# Side-chain changes in a minibinder against a Neisseria lipoprotein

A phenylalanine sits in a short helix near the C terminus of the target, a lipoprotein from Neisseria, shown here as a sequence that may be only one domain. This chapter follows mutations in a 69-residue helical minibinder directed against it. All structures and binding effects described here come from computation rather than experiment.

Target: MAHKLLLPLICSFAIATACAAESRLYSINAKATGAPFDMTATEIKREPAKSYLSAPGFSERTAAQSRWLMCVYTDLTLKRGFSHFTVVYPPENSDVITLGFANSERAKPKQLLGKDYAPEHMLGEAEEMMPVDTFSLLCGF

Starting binder: MEEARLKAARELLKNPAFREVFERVVRKELGIDDPDYEVTEEEKEANLEESLDTLFDAIVALSAERRAQ

In silico complex, binder last:
Amino acid sequence: MAHKLLLPLICSFAIATACAAESRLYSINAKATGAPFDMTATEIKREPAKSYLSAPGFSERTAAQSRWLMCVYTDLTLKRGFSHFTVVYPPENSDVITLGFANSERAKPKQLLGKDYAPEHMLGEAEEMMPVDTFSLLCGF
Amino acid sequence: MEEARLKAARELLKNPAFREVFERVVRKELGIDDPDYEVTEEEKEANLEESLDTLFDAIVALSAERRAQ
Repeated sequence: MAHKLLLPLICSFAIATACAAESRLYSINAKATGAPFDMTATEIKREPAKSYLSAPGFSERTAAQSRWLMCVYTDLTLKRGFSHFTVVYPPENSDVITLGFANSERAKPKQLLGKDYAPEHMLGEAEEMMPVDTFSLLCGF
Repeated sequence: MEEARLKAARELLKNPAFREVFERVVRKELGIDDPDYEVTEEEKEANLEESLDTLFDAIVALSAERRAQ
């Protein structure tokens, strides 16, 4: 009796874990990282070299929240295994940030982002990739 | 560790957009109202050696400017 229940449970857990790992999207809450404010960044969609990150309250973000989000972009880039990123900020009525990833500073943001390319809404110069190692050191990672 | 962070900060400041905003924040911290005042390399280095808070402030300010367009 006990062996039957344990075996199905173990197999189901392993299958669920594998499925979750393959489809798992990034999510992080600011208070869980020790920040004095409540904000959550949730990856709502992932493509091979892009992530779409929802951060409710983005349009009203404080300076402290903006610093935290910079480190969120850095953390996500590292977790996705890339060396460089770019950020496209949403229009006024959206809280979805678009991240593009590459393994070279020479990557072209326009080619990388495609339809999401919006040079007037990008961090830094529109043709620049942000080095994750630099931002990682700044964030204390 | 501190040397690695300073090297990373100097690398980021090769980006003209970050450099411009960083110099503006340093001028403000020095109490200089003249927008034509050229922040010296010594002033920039001393600021970075004290802490990286000014660099983070510059990054945040640039982010806000890009959104406000």

The starting binder has no reliable predicted position on the target. Each mutant is built on the running best and compared with it.

## 1. N15P

N15P is predicted to bind worse than the start. Proline stiffens this binder loop and removes a backbone hydrogen-bond donor, but neither design docks reliably, so the cause is unclear.

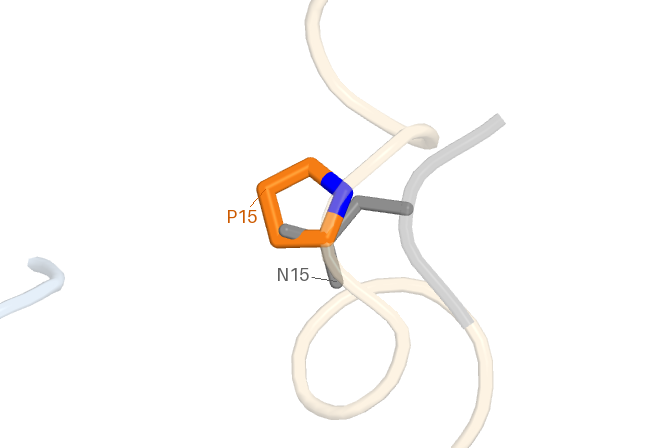
N15P, overlaid with the old side chain in gray and the new in orange; target residues, blue in the close-ups, are too distant to appear. Here and below, any dashes link polar atoms that lie close in one sampled model; the text counts only contacts that most of the models share.

## 2. A8G

Predicted binding also worsens with A8G, in the binder's first helix. Glycine removes a methyl group and tends to loosen helices, though there is no dependable interface on which to judge this.

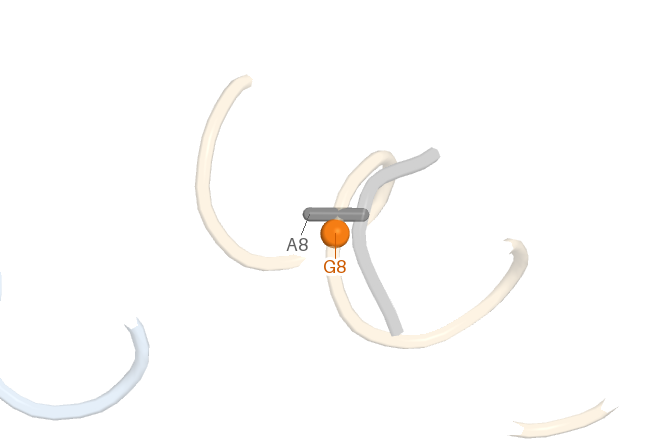
A8G in overlay, with no target residue in range.

## 3. A8S

A8S is likewise expected to bind worse, and its placement remains uncertain. Serine and glycine both favor helices less than alanine does, which could account for both results.

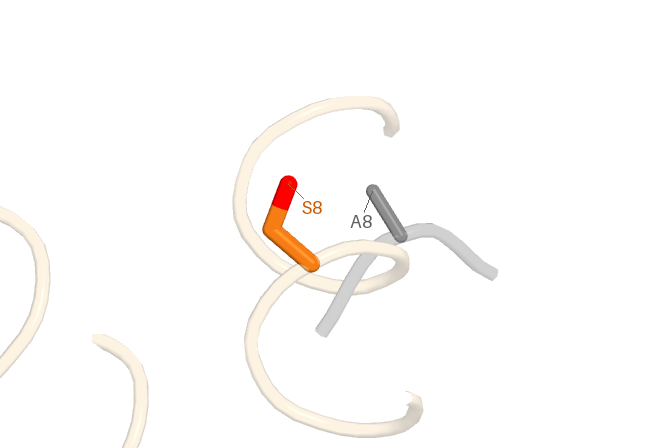
A8S in overlay, with no target residue near enough to draw.

## 4. R66S

R66S leaves predicted binding about the same. The serine, in the binder's fourth helix, grazes target Glu120 and His121, whereas the arginine had no settled position. The mutation is not kept.

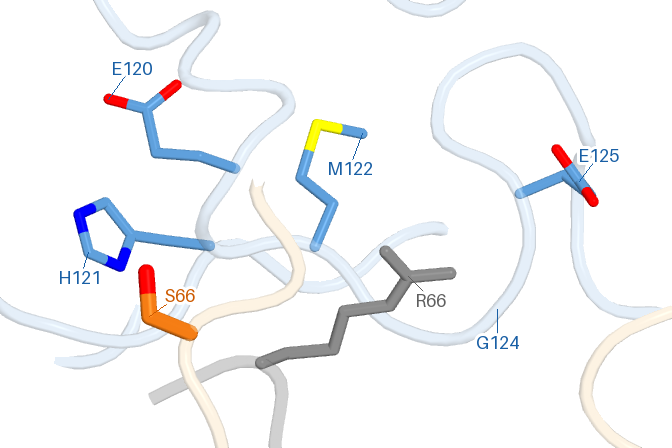
R66S near target Glu120, His121 and Met122.

## 5. L12Q

With L12Q, the binder is predicted to bind worse. A hydrophobic side chain in the first helix becomes polar, but without a trustworthy pose for either design, no particular contact can be blamed.

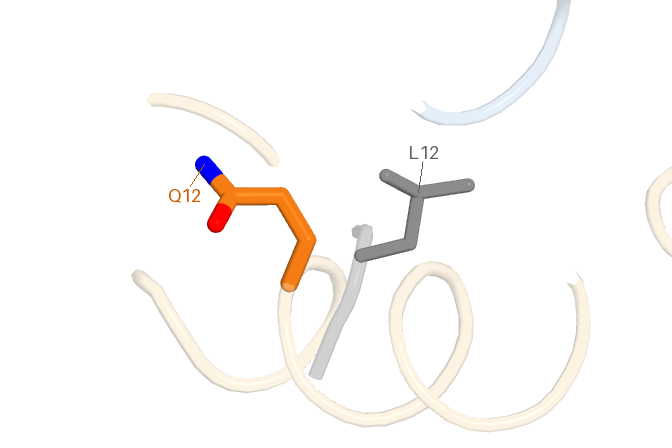
L12Q in overlay, with no target residue nearby.

## 6. D53W, D57N and S63Y

The combination of D53W, D57N and S63Y gives worse predicted binding. The fourth helix loses two negative charges and gains two large aromatic groups, yet still finds no definite site. The start remains the running best.

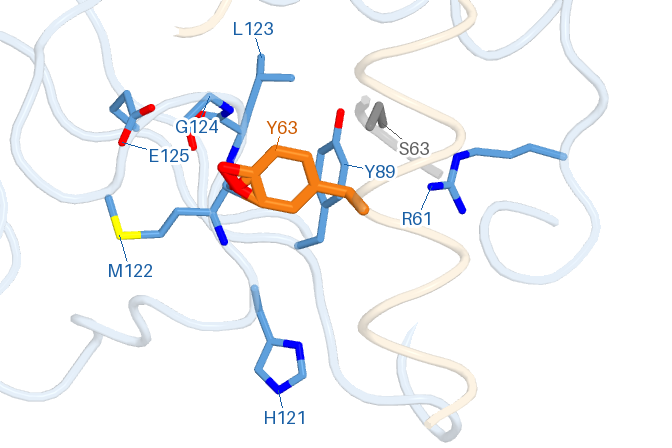
S63Y with target Arg61, Tyr89 and His121 to Glu125.

## 7. R5V, N15F and S63D

Together, R5V, N15F and S63D are predicted to bind better, and a defined interface emerges. Binder Phe15, in the loop after the first helix, lies against target Glu125, Glu128, Met130 and Pro131. Binder Asp63 forms a salt bridge with target Arg61 and both packs against and hydrogen-bonds to target Tyr89. Binder Val5 brushes target Leu137 and Leu138.

An aromatic ring suits the nonpolar methionine and proline, and a carboxylate complements the arginine. The gain cannot be divided among the three mutations, and all are carried into the new running best.

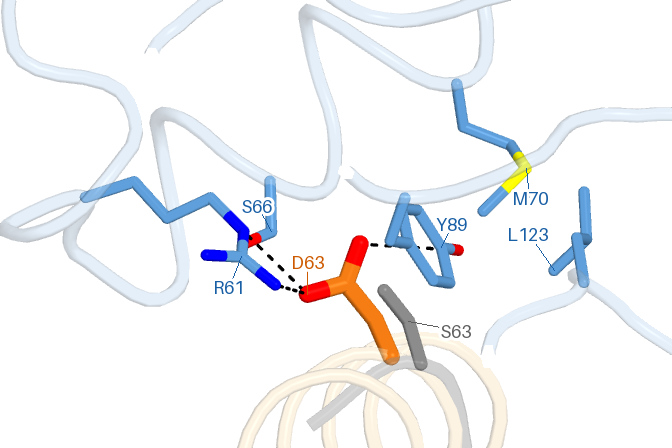
S63D among target Arg61, Ser66, Met70, Tyr89 and Leu123.

## 8. L62M

L62M is modelled as binding worse. Leu62, in the binder's fourth helix, only skims target Gly124, yet the methionine mutant has no reliable pose. So light a contact does not explain the loss.

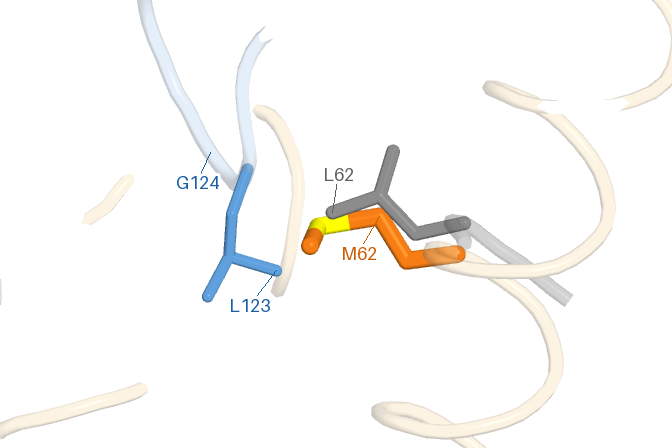
L62M beside target Leu123 and Gly124.

## 9. F15Y, D63K and R66W

Predicted binding is far worse with F15Y, D63K and R66W, and the docking becomes uncertain. Tyrosine adds a hydroxyl to the ring that lay on target Met130 and Pro131. Lysine puts a positive charge where binder Asp63 paired with target Arg61. Tryptophan replaces binder Arg66, which packed against target Tyr89 and hydrogen-bonded to the backbone of target Met122 and Gly124. Charge repulsion is plausible, but any of the three could contribute.

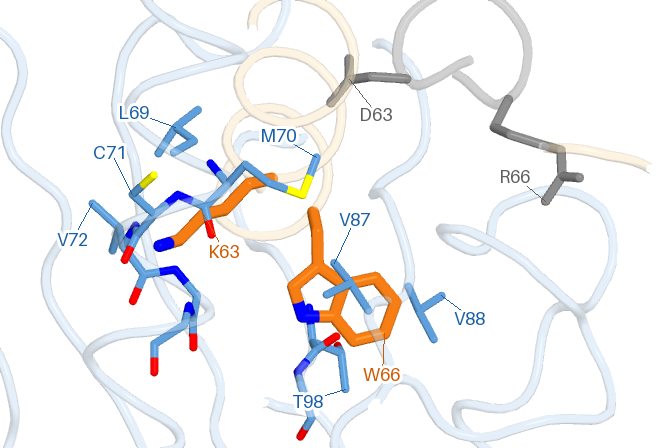
R66W and D63K laid onto the earlier pose, with target residues including Leu69 to Thr74, Val87 and Val88.

## 10. F15L, A17V and L52F

The mutant carrying F15L, A17V and L52F is expected to bind worse and has no settled placement. In the running best, binder Phe15 covers the patch around target Met130, the backbone of binder Ala17 hydrogen-bonds to target Glu125, and binder Leu52 rests on target Leu138. All three replacements are hydrophobic, suggesting that shape matters too, although none is tested alone.

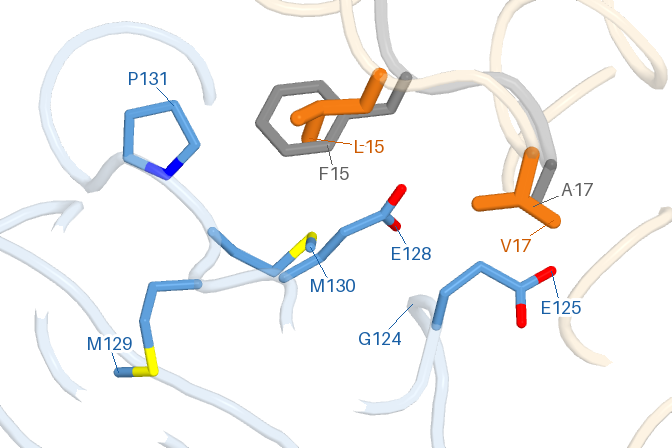
F15L and A17V near target Gly124, Glu125 and Glu128 to Pro131.

## 11. A9S

A9S is predicted to bind worse and loses the defined pose. Ala9, in the binder's first helix, makes only glancing contact with target Leu138. Serine may destabilize the helix or sit poorly beside a leucine.

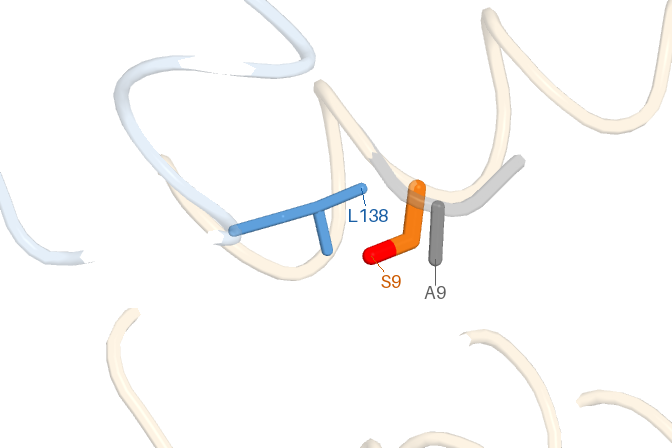
A9S next to target Leu138.

## 12. A4K

A4K makes essentially no difference to predicted binding. Both side chains just reach target Leu137 from the start of the binder's first helix, so the lysine's charge can probably stay in solvent. Ala4 is retained.

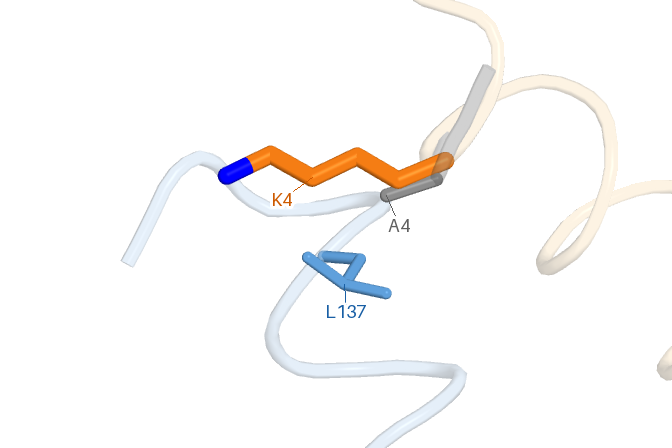
A4K next to target Leu137.

## 13. A9K, P16L and R66Q

A9K, P16L and R66Q together are predicted to bind far worse, with no dependable pose. Lysine brings charge near target Leu138, and leucine replaces the rigid proline that begins the binder's second helix and rests on target Glu125. Glutamine may be too short for the hydrogen bonds that binder Arg66 made to the target backbone. Their separate effects are unknown.

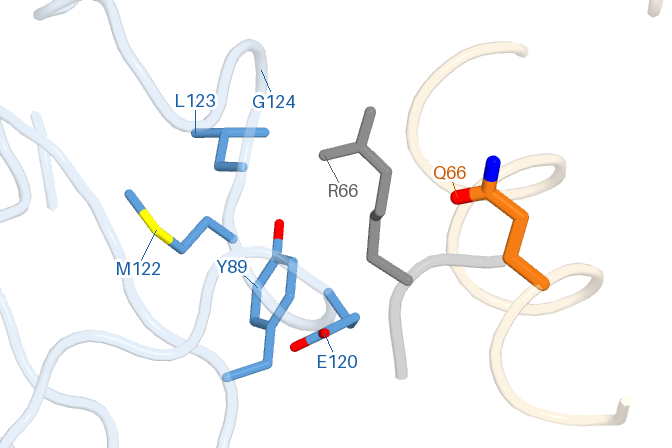
R66Q laid onto the earlier pose, with target Tyr89, Glu120 and Met122 to Gly124.

## 14. L55H

For L55H, the prediction is worse binding. Leu55, in the binder's fourth helix, packs against target Leu138, whereas the histidine mutant cannot be placed reliably. A polar ring is probably a poor substitute in this leucine pairing.

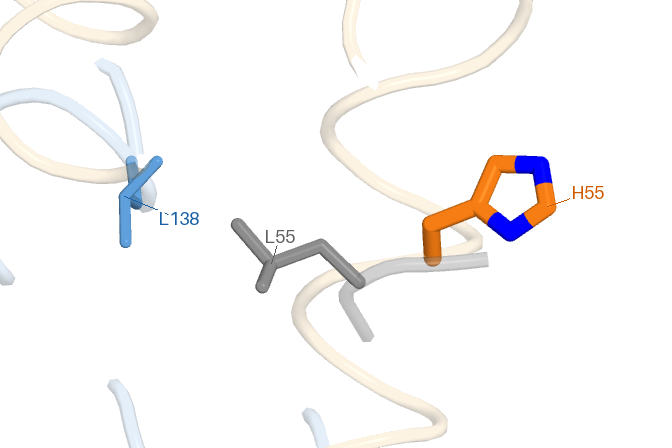
L55H laid onto the earlier pose beside target Leu138.

## 15. I59R

I59R is expected to bind far worse. Ile59, one helical turn further along the binder, sits against target Met70, and with arginine the pose becomes uncertain. The likely cost is that of forcing a long, charged side chain into a hydrophobic contact.

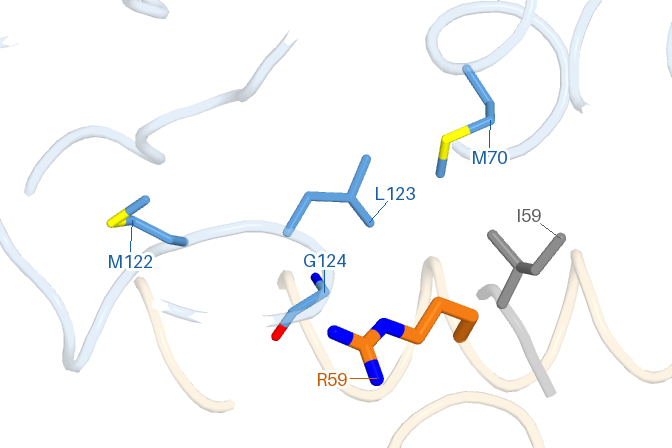
I59R laid onto the earlier pose, with target Met70 and Met122 to Gly124.

## 16. E11F

E11F is predicted to bind far better. Glu11, in the binder's first helix, scarcely reached target Thr134, whereas phenylalanine packs against target Glu128, Met130, Pro131, Thr134 and Phe135. The ring probably succeeds by covering a largely nonpolar surface, and removing a negative charge near target Glu128 may also help.

The pose shifts as well. Binder Ala8 trades its packing on target Thr134 and Leu137 for Phe135, while binder Ala4 and Lys7 settle against target Leu137 and Thr134, respectively. Binder Phe15 gives up target Pro131. This mutant becomes the running best.

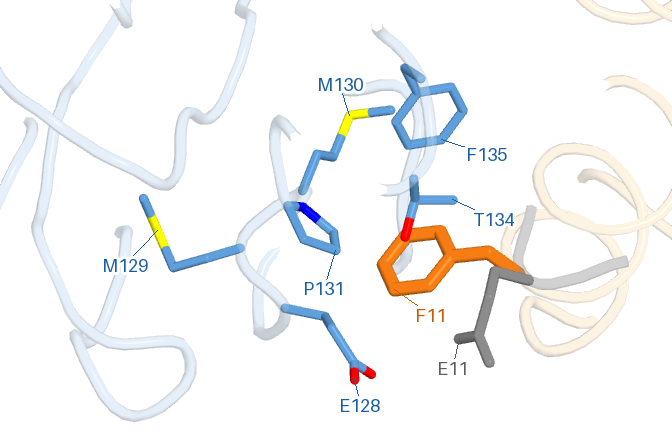
E11F, with the old binder laid onto the new pose, beside target Glu128 to Pro131, Thr134 and Phe135.

## 17. F11V, R66W and R67K

With F11V, R66W and R67K, predicted binding is far worse and no clear pose survives. Valine is too small to span the surface covered by binder Phe11. Tryptophan replaces binder Arg66, which here lies against target Glu120 and hydrogen-bonds to the backbone of target Met122. Lysine keeps the charge of binder Arg67, near target Ser59 and Arg61. Losing the ring is a plausible cause, but it is not isolated.

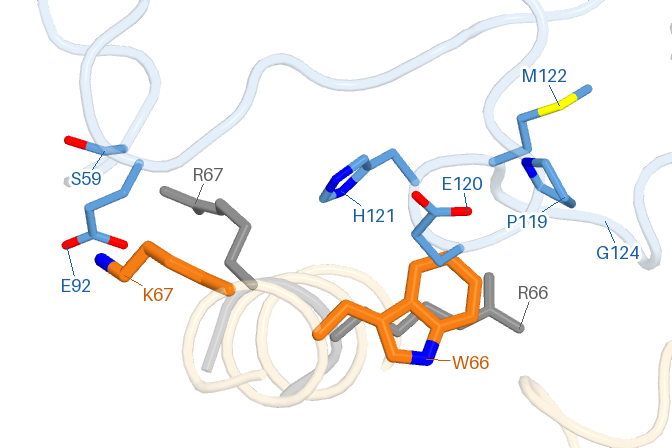
R66W and R67K laid onto the earlier pose, with target Ser59, Glu92 and Pro119 to Met122.

## 18. R67Q

R67Q is also predicted to bind far worse. Binder Arg67 packed against target Ser59 and lay close to the like charge of target Arg61. Glutamine removes that apparent repulsion, packs against target Tyr89 and hydrogen-bonds to the backbone of target Met122. Binder Val60 also gains contact with target Ala63, and binder Asp53 a salt bridge with target Arg67.

However, binder Lys7, Ala8 and Leu12 lose their packing on target Thr134, Phe135 and Leu123, respectively. Gains along the fourth helix may thus come at the expense of the first, though the contacts do not settle the cause.

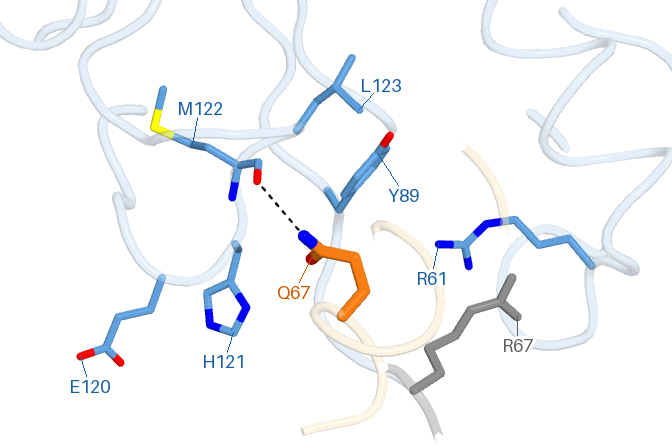
R67Q, with the old binder laid onto the new pose, near target Arg61, Tyr89 and Glu120 to Leu123.

## 19. F18I

F18I yields far better predicted binding and becomes the running best. In the binder's second helix, Phe18 lightly touched target Leu123, and isoleucine grazes both Leu123 and Gly124. Elsewhere, binder Lys7 and Leu12 lose packing on target Thr134 and Leu123, and binder Lys14 loses a salt bridge with target Glu128. These contacts do not explain the gain; the smaller side chain might let the binder's helices fit together better.

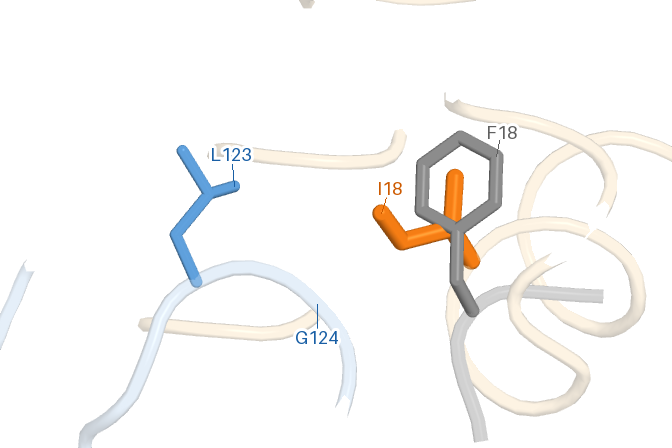
F18I beside target Leu123 and Gly124.

## What the target wants from a binder

The best design overall carries R5V, E11F, N15F, F18I and S63D. It has a confidently modelled interface and is predicted to bind far better than the start.

Final binder: MEEAVLKAARFLLKFPAIREVFERVVRKELGIDDPDYEVTEEEKEANLEESLDTLFDAIVALDAERRAQ

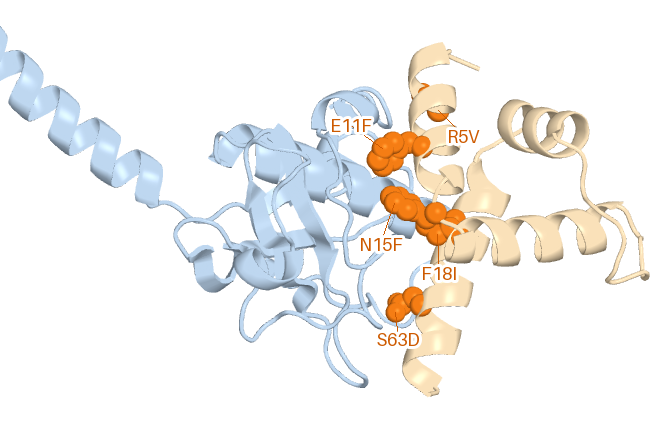
The final complex, with the target in pale blue, the binder in pale orange and side chains that differ from the start as orange spheres.

The predictions favor broad hydrophobic cover of target Met130, Pro131, Thr134 and Phe135. Phenylalanine at binder position 11 has the clearest support, with Phe15 extending the cover toward target Glu125 and Glu128. Around these rings, binder Ala8 and Leu12 meet target Phe135, Ala4 and Val5 meet target Leu137 and Leu138, and Pro16 rests on target Glu125. Isoleucine is preferred to phenylalanine at binder position 18, for reasons that remain unclear.

Along the binder's fourth helix, the models favor nonpolar side chains in the middle: Phe56 lies on target Ala63, Ser66, Arg67 and Met70, Ile59 on target Leu123, and Val60 on target Arg61. Polar contacts follow, with binder Asp63 pairing with target Arg61 and binder Arg66 hydrogen-bonding to the backbone of target Met122. Binder Arg67 is preferred to glutamine despite the nearby positive charge.

The predictions argue against polar or charged replacements at binder positions 12, 55 and 59, against trading the alanines at 8 and 9 for poorer helix formers, and against methionine at 62. Shrinking either phenylalanine or reversing the charge at 63 also looks unfavorable, although those changes appear only in combination with others.